Researcher: The target is a bacterial HepT-like domain-containing protein: MTSLRLKEYCEAEFENIDTVVSELFFVVRPKKIDYSTAELAAIAAFIHNYYNGIENILKRVLLSRKMAIKDAPTWHKDLLKSSLNKEVITNDLYETLSDYLSFRHFFVHAYSFNIHWKELKPLIDNLEDTLKKFKVAIYHFIDKTH

The starting minibinder is: SDSEEEESEINEEFAEAAILQFELNEAMDRREHSDSSDERREQSALVEKLIRKLRELLRSLLEKVDDEDERIVVNAQLTLLNFQVRQYRRASR

Predicted structure:
Amino acid sequence: MTSLRLKEYCEAEFENIDTVVSELFFVVRPKKIDYSTAELAAIAAFIHNYYNGIENILKRVLLSRKMAIKDAPTWHKDLLKSSLNKEVITNDLYETLSDYLSFRHFFVHAYSFNIHWKELKPLIDNLEDTLKKFKVAIYHFIDKTH
Amino acid sequence: SDSEEEESEINEEFAEAAILQFELNEAMDRREHSDSSDERREQSALVEKLIRKLRELLRSLLEKVDDEDERIVVNAQLTLLNFQVRQYRRASR
Repeated sequence: MTSLRLKEYCEAEFENIDTVVSELFFVVRPKKIDYSTAELAAIAAFIHNYYNGIENILKRVLLSRKMAIKDAPTWHKDLLKSSLNKEVITNDLYETLSDYLSFRHFFVHAYSFNIHWKELKPLIDNLEDTLKKFKVAIYHFIDKTH
Repeated sequence: SDSEEEESEINEEFAEAAILQFELNEAMDRREHSDSSDERREQSALVEKLIRKLRELLRSLLEKVDDEDERIVVNAQLTLLNFQVRQYRRASR
């Protein structure tokens, strides 16, 4: 029963993330090479929404296993570290997701026009593969643990 | 030029929309992890306020922005917000 409720939560949150990805790739097009400052701000927000959904899942998975995350300024970093240590995610996913965490920190402090395509492009390029690997890791963890 | 001033104002409004989206995400997270009914109630009120502010700003942007690519972005932001609100309300009792 608890595993079923967790799985249902993850499925709903993955629907949110899938929608973010779909809308992001509606905006980011293969032949488009110039993005205005306004477009870059919105694309950065899409990337933030993507990562926020990933953190929501990690928080719920750890909480469902009675693993507390301290409400401290470092909790975003602690969340990823705990997820790795509890084997919710692999080391490869931890390293990749750390790039999105680093971007989150940058995004929170740089809501002006300091966001450039060169910072966004690598995150966008890796986004679909990262999500695929993350889904596999989450469902494997849910199915494996009791 | 007038074009440069107009672009600067629109850029600021896009940045504000991104900040509101971030704040909305944070409020929704705090509501979910609230330990007390008072905190949960406060965060729920904030979530509703941020939804209204963000939707109003995005609708206003859609009326102001003439660039087709920027209009596509505003519509995408509205689509994501509406989906996020539906999921939030489905999860709420």

Modeller: The structures and binding effects are computed, not measured, and may be mistaken.

Researcher: What do the binder swaps A15L, F22N and F83Y do together?

Modeller: They are expected to hurt, so the starting design stays. On helix 1, F22 lies against the target's H48, R104 and V108, whereas asparagine keeps only H48, with a hydrogen bond. L15 reaches target Y111 and S112, and Y83, on helix 3, loses target E15. Removing the ring at 22 is a plausible cost, though no swap is isolated.

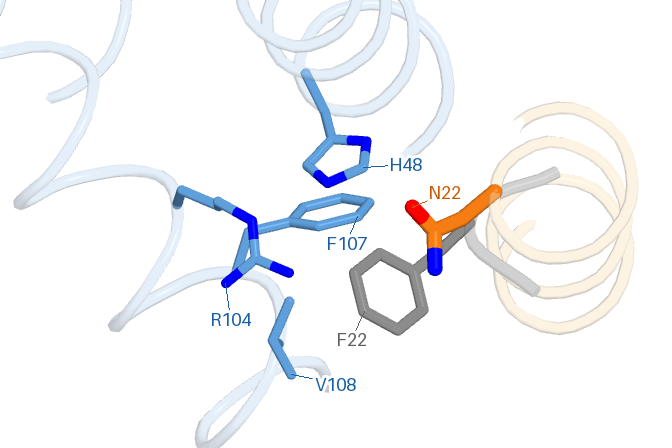
F22N beside target H48, R104, F107 and V108, with the old side chain gray, the new one orange and target residues blue. Throughout, dashed lines are the polar contacts of just the one model drawn; the text goes by what most predictions agree on, which may be fewer bonds.

Researcher: What about T79K, on helix 3?

Modeller: It comes out far ahead in the prediction and becomes the incumbent. Threonine only rests against the target's E23. Lysine keeps that contact and adds a salt bridge, so pairing a positive charge with this acid probably explains the gain.

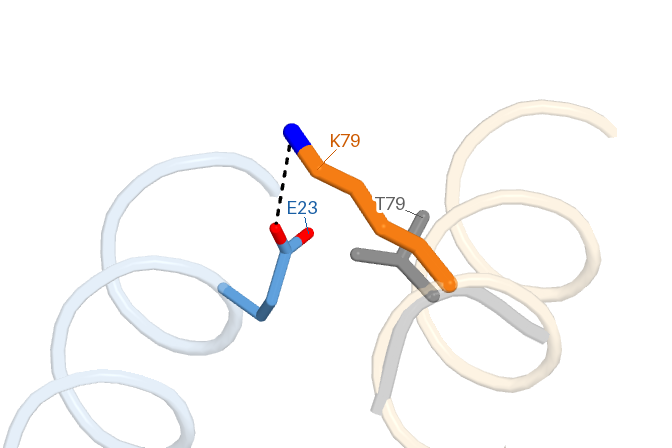
T79K beside target E23.

Researcher: And V73A with L80E, on the same helix?

Modeller: That pair is expected to hurt and is dropped. V73 touches the target's V27, E39 and A42, while alanine reaches only V27. E80 loses target T19 and sets a charge against the nonpolar V20 and F46. Either the lost bulk or the poorly matched charge could be responsible.

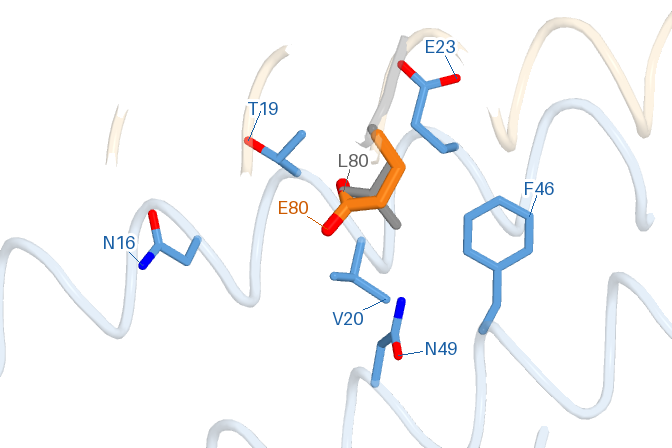
L80E among target N16, T19, V20, E23, F46 and N49.

Researcher: How does F83V fare alone?

Modeller: It falls far behind the incumbent in the prediction. The phenylalanine ring covers the target's E15, N16 and T19, and valine retains just T19. Binder Q87 gains a hydrogen bond to target E13, but that apparently cannot offset the lost coverage in this design.

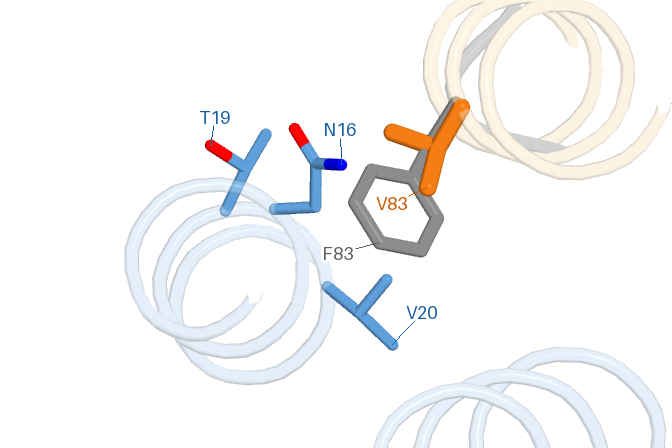
F83V near target N16, T19 and V20, with the old binder laid onto the new pose.

Researcher: What happens with S3E, N25L and H33L, all on helix 1?

Modeller: They are expected to help, and all are carried forward. L25 trades asparagine's hydrogen bonds to the target's H48 and N49 for packing against them, and still meets N52. H33 only grazes the target, whereas L33 settles against its D71 and W75. Position 3 makes no lasting contact either way. Elsewhere, binder D29 gains a hydrogen bond to target N52, and binder E32 loses its salt bridge to target R60. The leucines' packing may drive the gain, but neither can be credited alone.

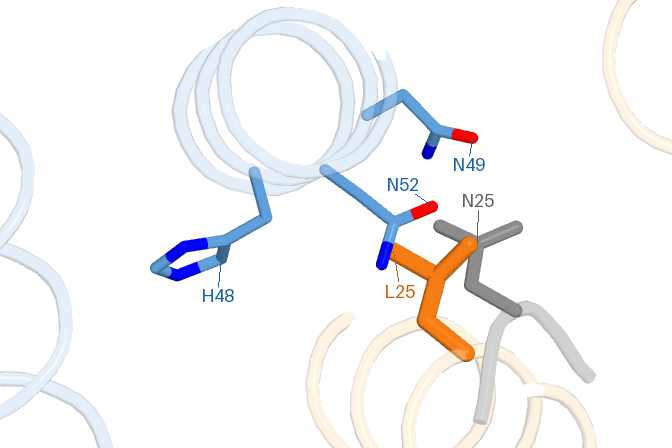
N25L beside target H48, N49 and N52.

Researcher: The next round pairs E26D with V73N. How does it go?

Modeller: It comes out far behind in the prediction. The shorter D26 keeps the salt bridge to the target's R104 but loses the hydrogen bond to its H76. N73 has the same neighbours as valine, yet puts a polar amide against target V27 and A42. Reduced reach and mismatched polarity are both plausible causes.

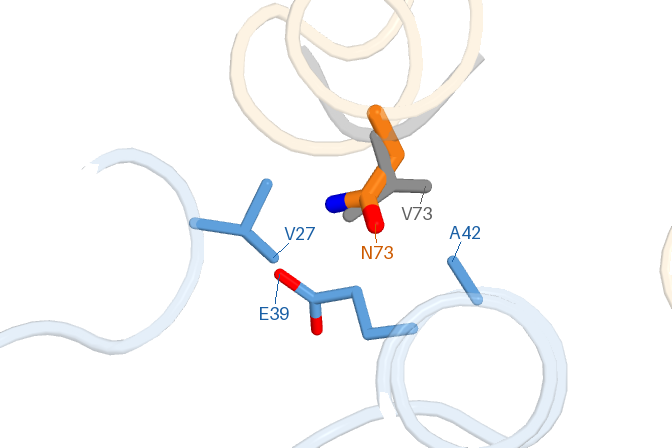
V73N among target V27, E39 and A42.

Researcher: What about N11D, early in helix 1?

Modeller: The prediction is essentially level, so N11 stays. Asparagine skims the target's T37 and A38, while aspartate leans against its F113. That exchange seems to matter little.

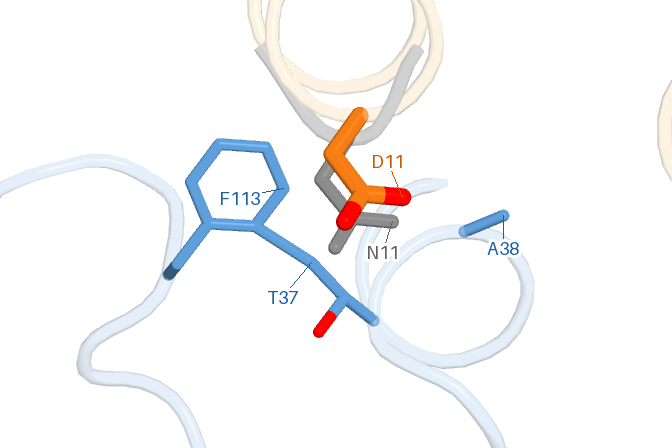
N11D near target T37, A38 and F113.

Researcher: And L33K with L80F?

Modeller: Together they are expected to hurt. K33 gives up leucine's seat on the target's D71 and W75, only brushing K59 and W75. F80 adds target T19 and V20 to the F46 and N49 that leucine now touches. Binder D29 also loses its hydrogen bond to target N52. The losses along helix 1 may dominate, or the larger ring may itself fit poorly.

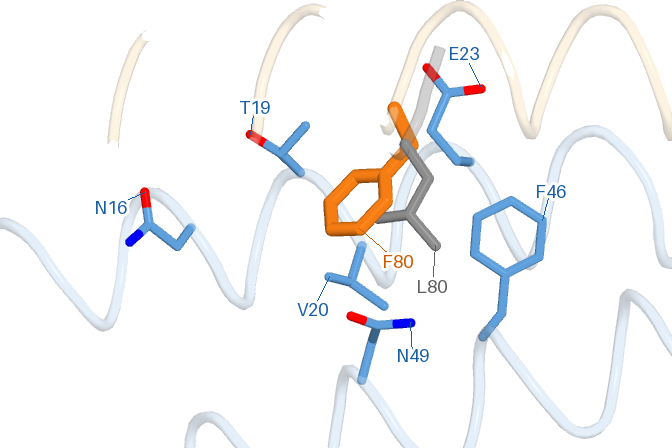
L80F among target N16, T19, V20, E23, F46 and N49.

Researcher: What do Q21F, L80K and F83L do?

Modeller: They put the design far behind in the prediction. No reliable binding arrangement emerges, so the new contacts are unknown. In the incumbent, Q21 meets target A45, L80 meets target F46 and N49, and F83 meets target N16 and T19. A charge beside F46 could be unfavorable, but that is conjecture.

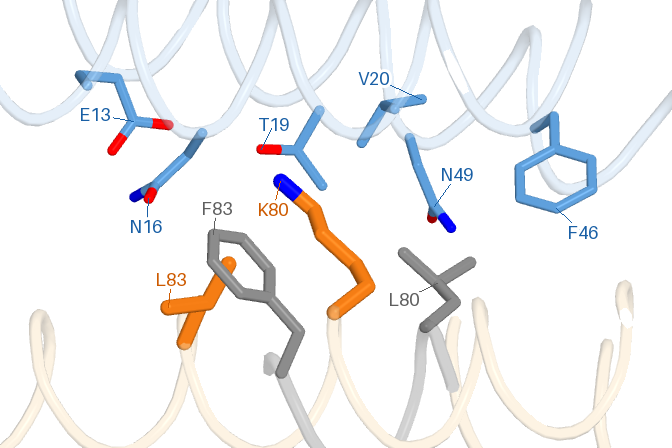
L80K and F83L with target E13, N16, T19, V20, F46 and N49.

Researcher: How does F83V fare on the present incumbent?

Modeller: This time it is about even in the prediction, and F83 stays. Here ring and valine alike touch the target's N16 and T19. With valine, binder L80 also gains target V20, and binder Q84 gains target N49. The cost of a smaller residue at 83 seems to depend on how the rest of the binder sits.

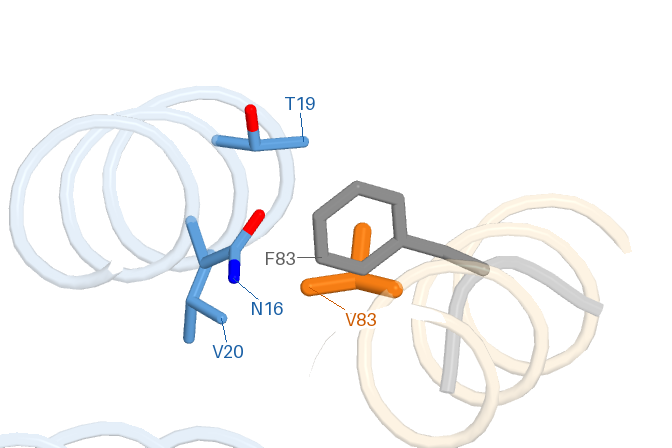
F83V beside target N16, T19 and V20.

Researcher: What about D29G, D69K and L80Y?

Modeller: That combination is expected to hurt. Glycine removes D29's salt bridge to the target's K59 and hydrogen bond to its N52. On helix 3, D69 pairs with target R29 and K32, whereas lysine loses those bridges and brings a like charge near K32. Y80 adds contact with target T19 and V20. The lost charge pairs are a likely cause, and glycine may also loosen the helix.

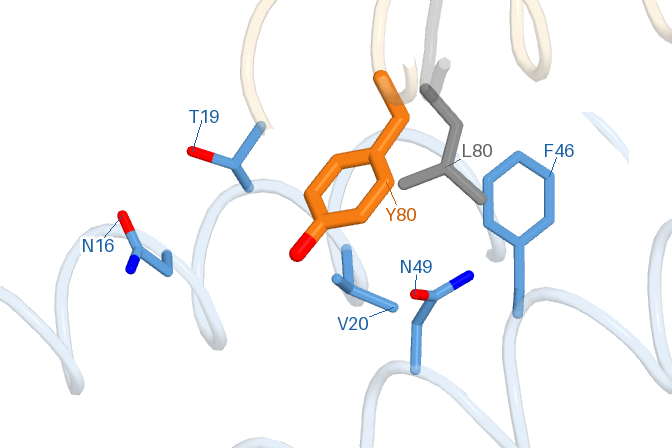
L80Y among target N16, T19, V20, F46 and N49.

Researcher: And E32S, late in helix 1?

Modeller: No real change is expected, so E32 remains. Its salt bridge, now with the target's K59, becomes a hydrogen bond from serine to the same lysine. A neutral polar partner appears sufficient.

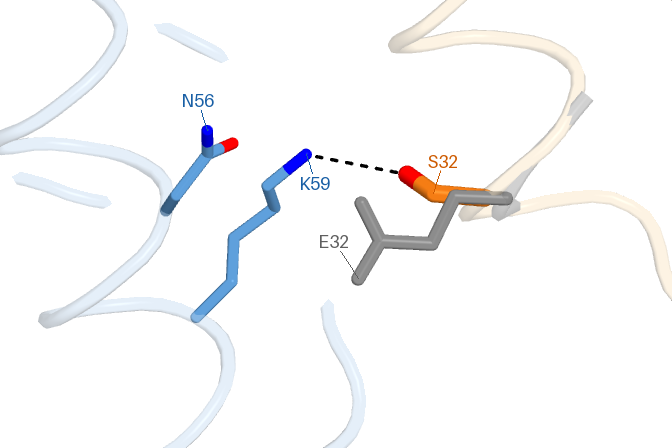
E32S near target N56 and K59.

Researcher: What does E32K do?

Modeller: It comes out behind in the prediction. Lysine loses the bridge to the target's K59 and makes only glancing contact with its E13 and R60. Binder A18, Q21 and L25 also lose target A41, A45 and H48, respectively. A positive charge near this basic patch may shift helix 1.

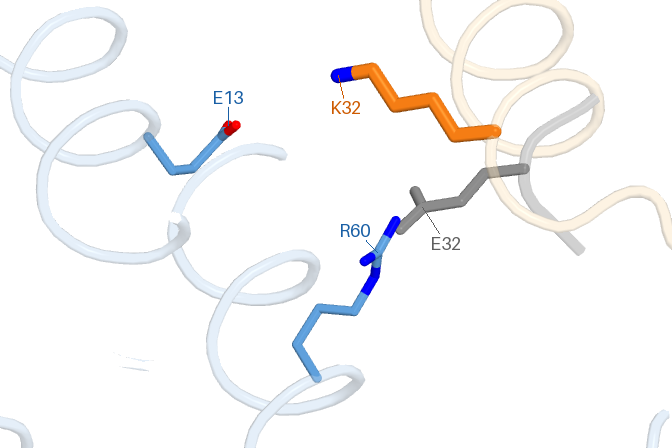
E32K near target E13 and R60, with the old binder laid onto the new pose.

Researcher: How about F14Y, Q77M and Q87L?

Modeller: They are expected to hurt a great deal. Y14 still meets the target's A38, M77 still meets its A42, and L87 keeps its N16 while adding E13, so the local contacts don't explain the drop. Among the changes elsewhere, binder E70 loses its hydrogen bond to target S36 and binder F83 leaves target N16, which may contribute.

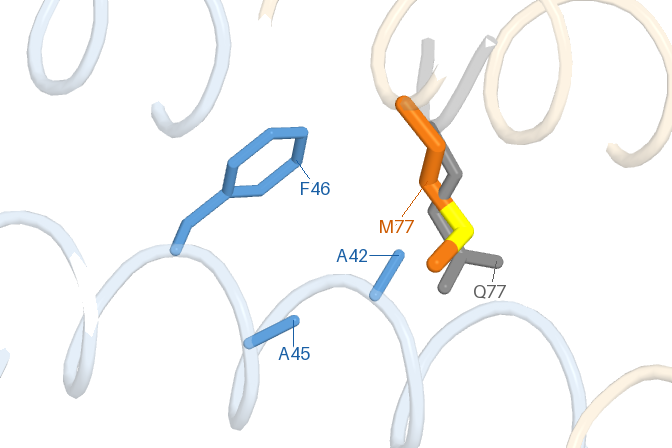
Q77M beside target A42, A45 and F46.

Researcher: What happens with A15I and I72R?

Modeller: The pair comes out ahead in the prediction and joins the incumbent. A15 hardly reaches the target's A41, while the larger isoleucine rests on its T37. R72, on helix 3, preserves the contact with target F26, despite the like charge of target R29 nearby. Binder E26 also gains packing and a hydrogen bond with target W75. Better seating of helix 1 could explain the gain, though the swaps are not separated.

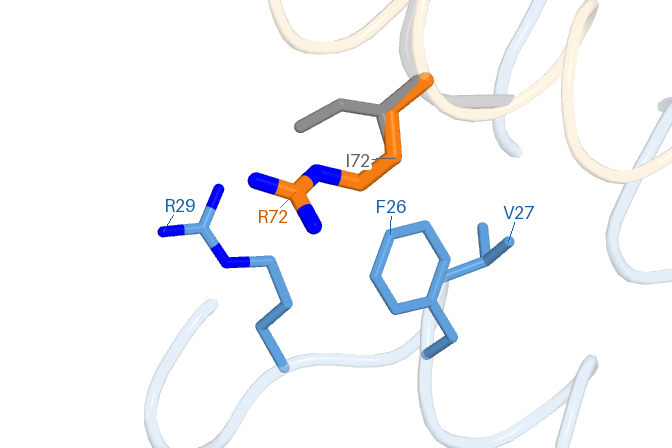
I72R beside target F26, V27 and R29.

Researcher: And Q21Y, A76F and F83Y?

Modeller: That round ends up behind in the prediction. Y21 keeps the target's N49 but loses A45. F76 spreads from target F46 onto T19, V20 and E23, and Y83 leaves target T19 while hydrogen bonding to E13. Meanwhile binder D29 loses its hydrogen bond to target N52, and binder D69 its bridge to target K32. The added bulk may disturb these distant pairings.

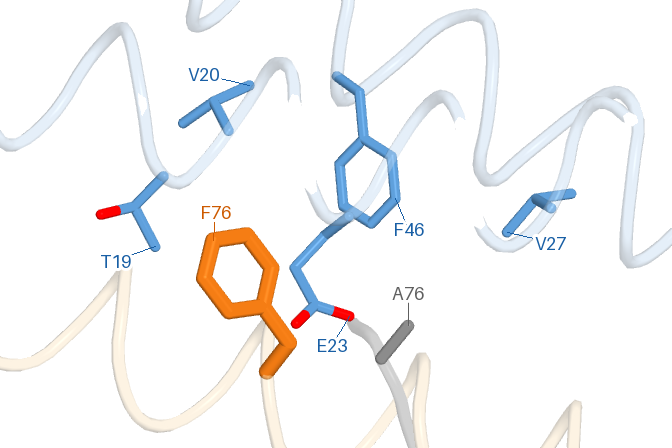
A76F among target T19, V20, E23, V27 and F46.

Researcher: What do E13D, L62A and L80V do?

Modeller: They leave the prediction about where it is and are not kept. Binder positions 13 and 62, on helices 1 and 2, have no persistent target contact before or after. V80 keeps the target's F46 and trades N49 for V20 and E23, suggesting that a smaller aliphatic residue is tolerated.

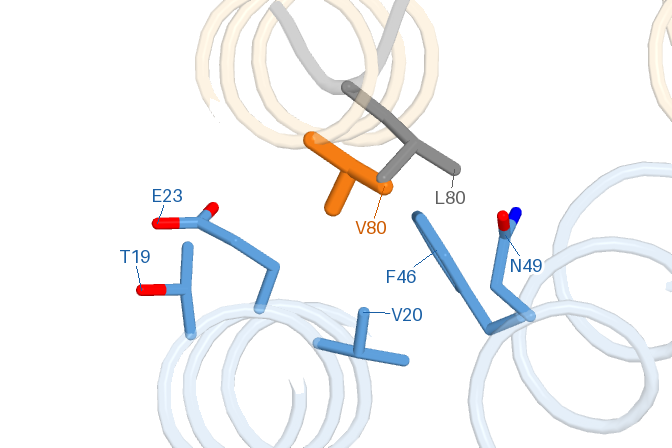
L80V among target T19, V20, E23, F46 and N49.

Researcher: How about F14W, E26L and Q84F?

Modeller: These are expected to hurt badly, and the modelled complex is too uncertain to assign contacts. In the incumbent, F14 lies against target A38, and Q84 hydrogen bonds to target N49. E26 hydrogen bonds to target W75 and H76 and pairs with R104. Leucine and phenylalanine side chains cannot supply those polar links, a possible reason for the drop.

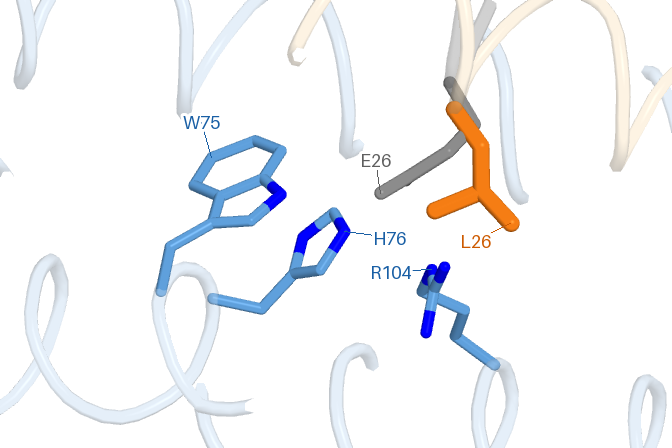
E26L near target W75, H76 and R104, with the variant laid onto the earlier design's pose.

Researcher: And E26Q with E32D?

Modeller: They come out far behind in the prediction. D32 keeps the salt bridge to the target's K59, but Q26 loses its hold on target W75, H76 and R104. Since glutamine is about the size of glutamate, the missing charge is the likeliest cause, though E32D could contribute.

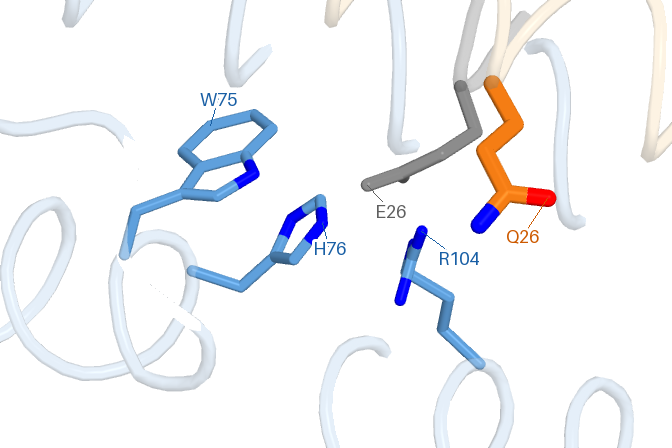
E26Q near target W75, H76 and R104.

Researcher: Which design is best overall?

Modeller: The incumbent carrying S3E, A15I, N25L, H33L, I72R and T79K, which comes out far ahead of the start in the prediction, with a confidently modelled interface. Its sequence is: SDEEEEESEINEEFIEAAILQFELLEAMDRRELSDSSDERREQSALVEKLIRKLRELLRSLLEKVDDEDERRVVNAQLKLLNFQVRQYRRASR

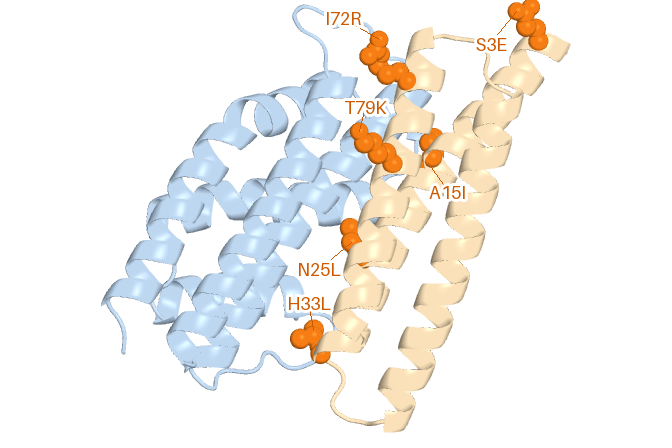
The whole final complex, with the target pale blue, the binder pale orange and side chains that differ from the start as orange spheres.

Researcher: So what does this target want from a binder?

Modeller: The predictions favor helices 1 and 3 presenting nonpolar side chains alongside matched charges. The clearest case is lysine at 79, opposite target E23. Grouped swaps also point to glutamate at 26 for target W75, H76 and R104, aspartate at 29 for target K59, and aspartate at 69 for target R29 and K32. Position 32 accepts glutamate or serine.

For packing, again mostly from grouped swaps, they favor phenylalanine at 22 against target H48 and V108, leucine at 25 by target N49 and N52, and leucine at 33 on target W75. Valine suits 73, by target V27 and A42, and leucine or valine suits 80, on target F46. Binder I15 and R72 are favored as a pair, and phenylalanine is the safer choice at 83.

They disfavor lysine at 32 and, with less certainty about individual blame, shortening or neutralizing binder E26, reversing the charge at 69, polar or charged residues at 73 and 80, and aromatic bulk at 21, 76 or 80.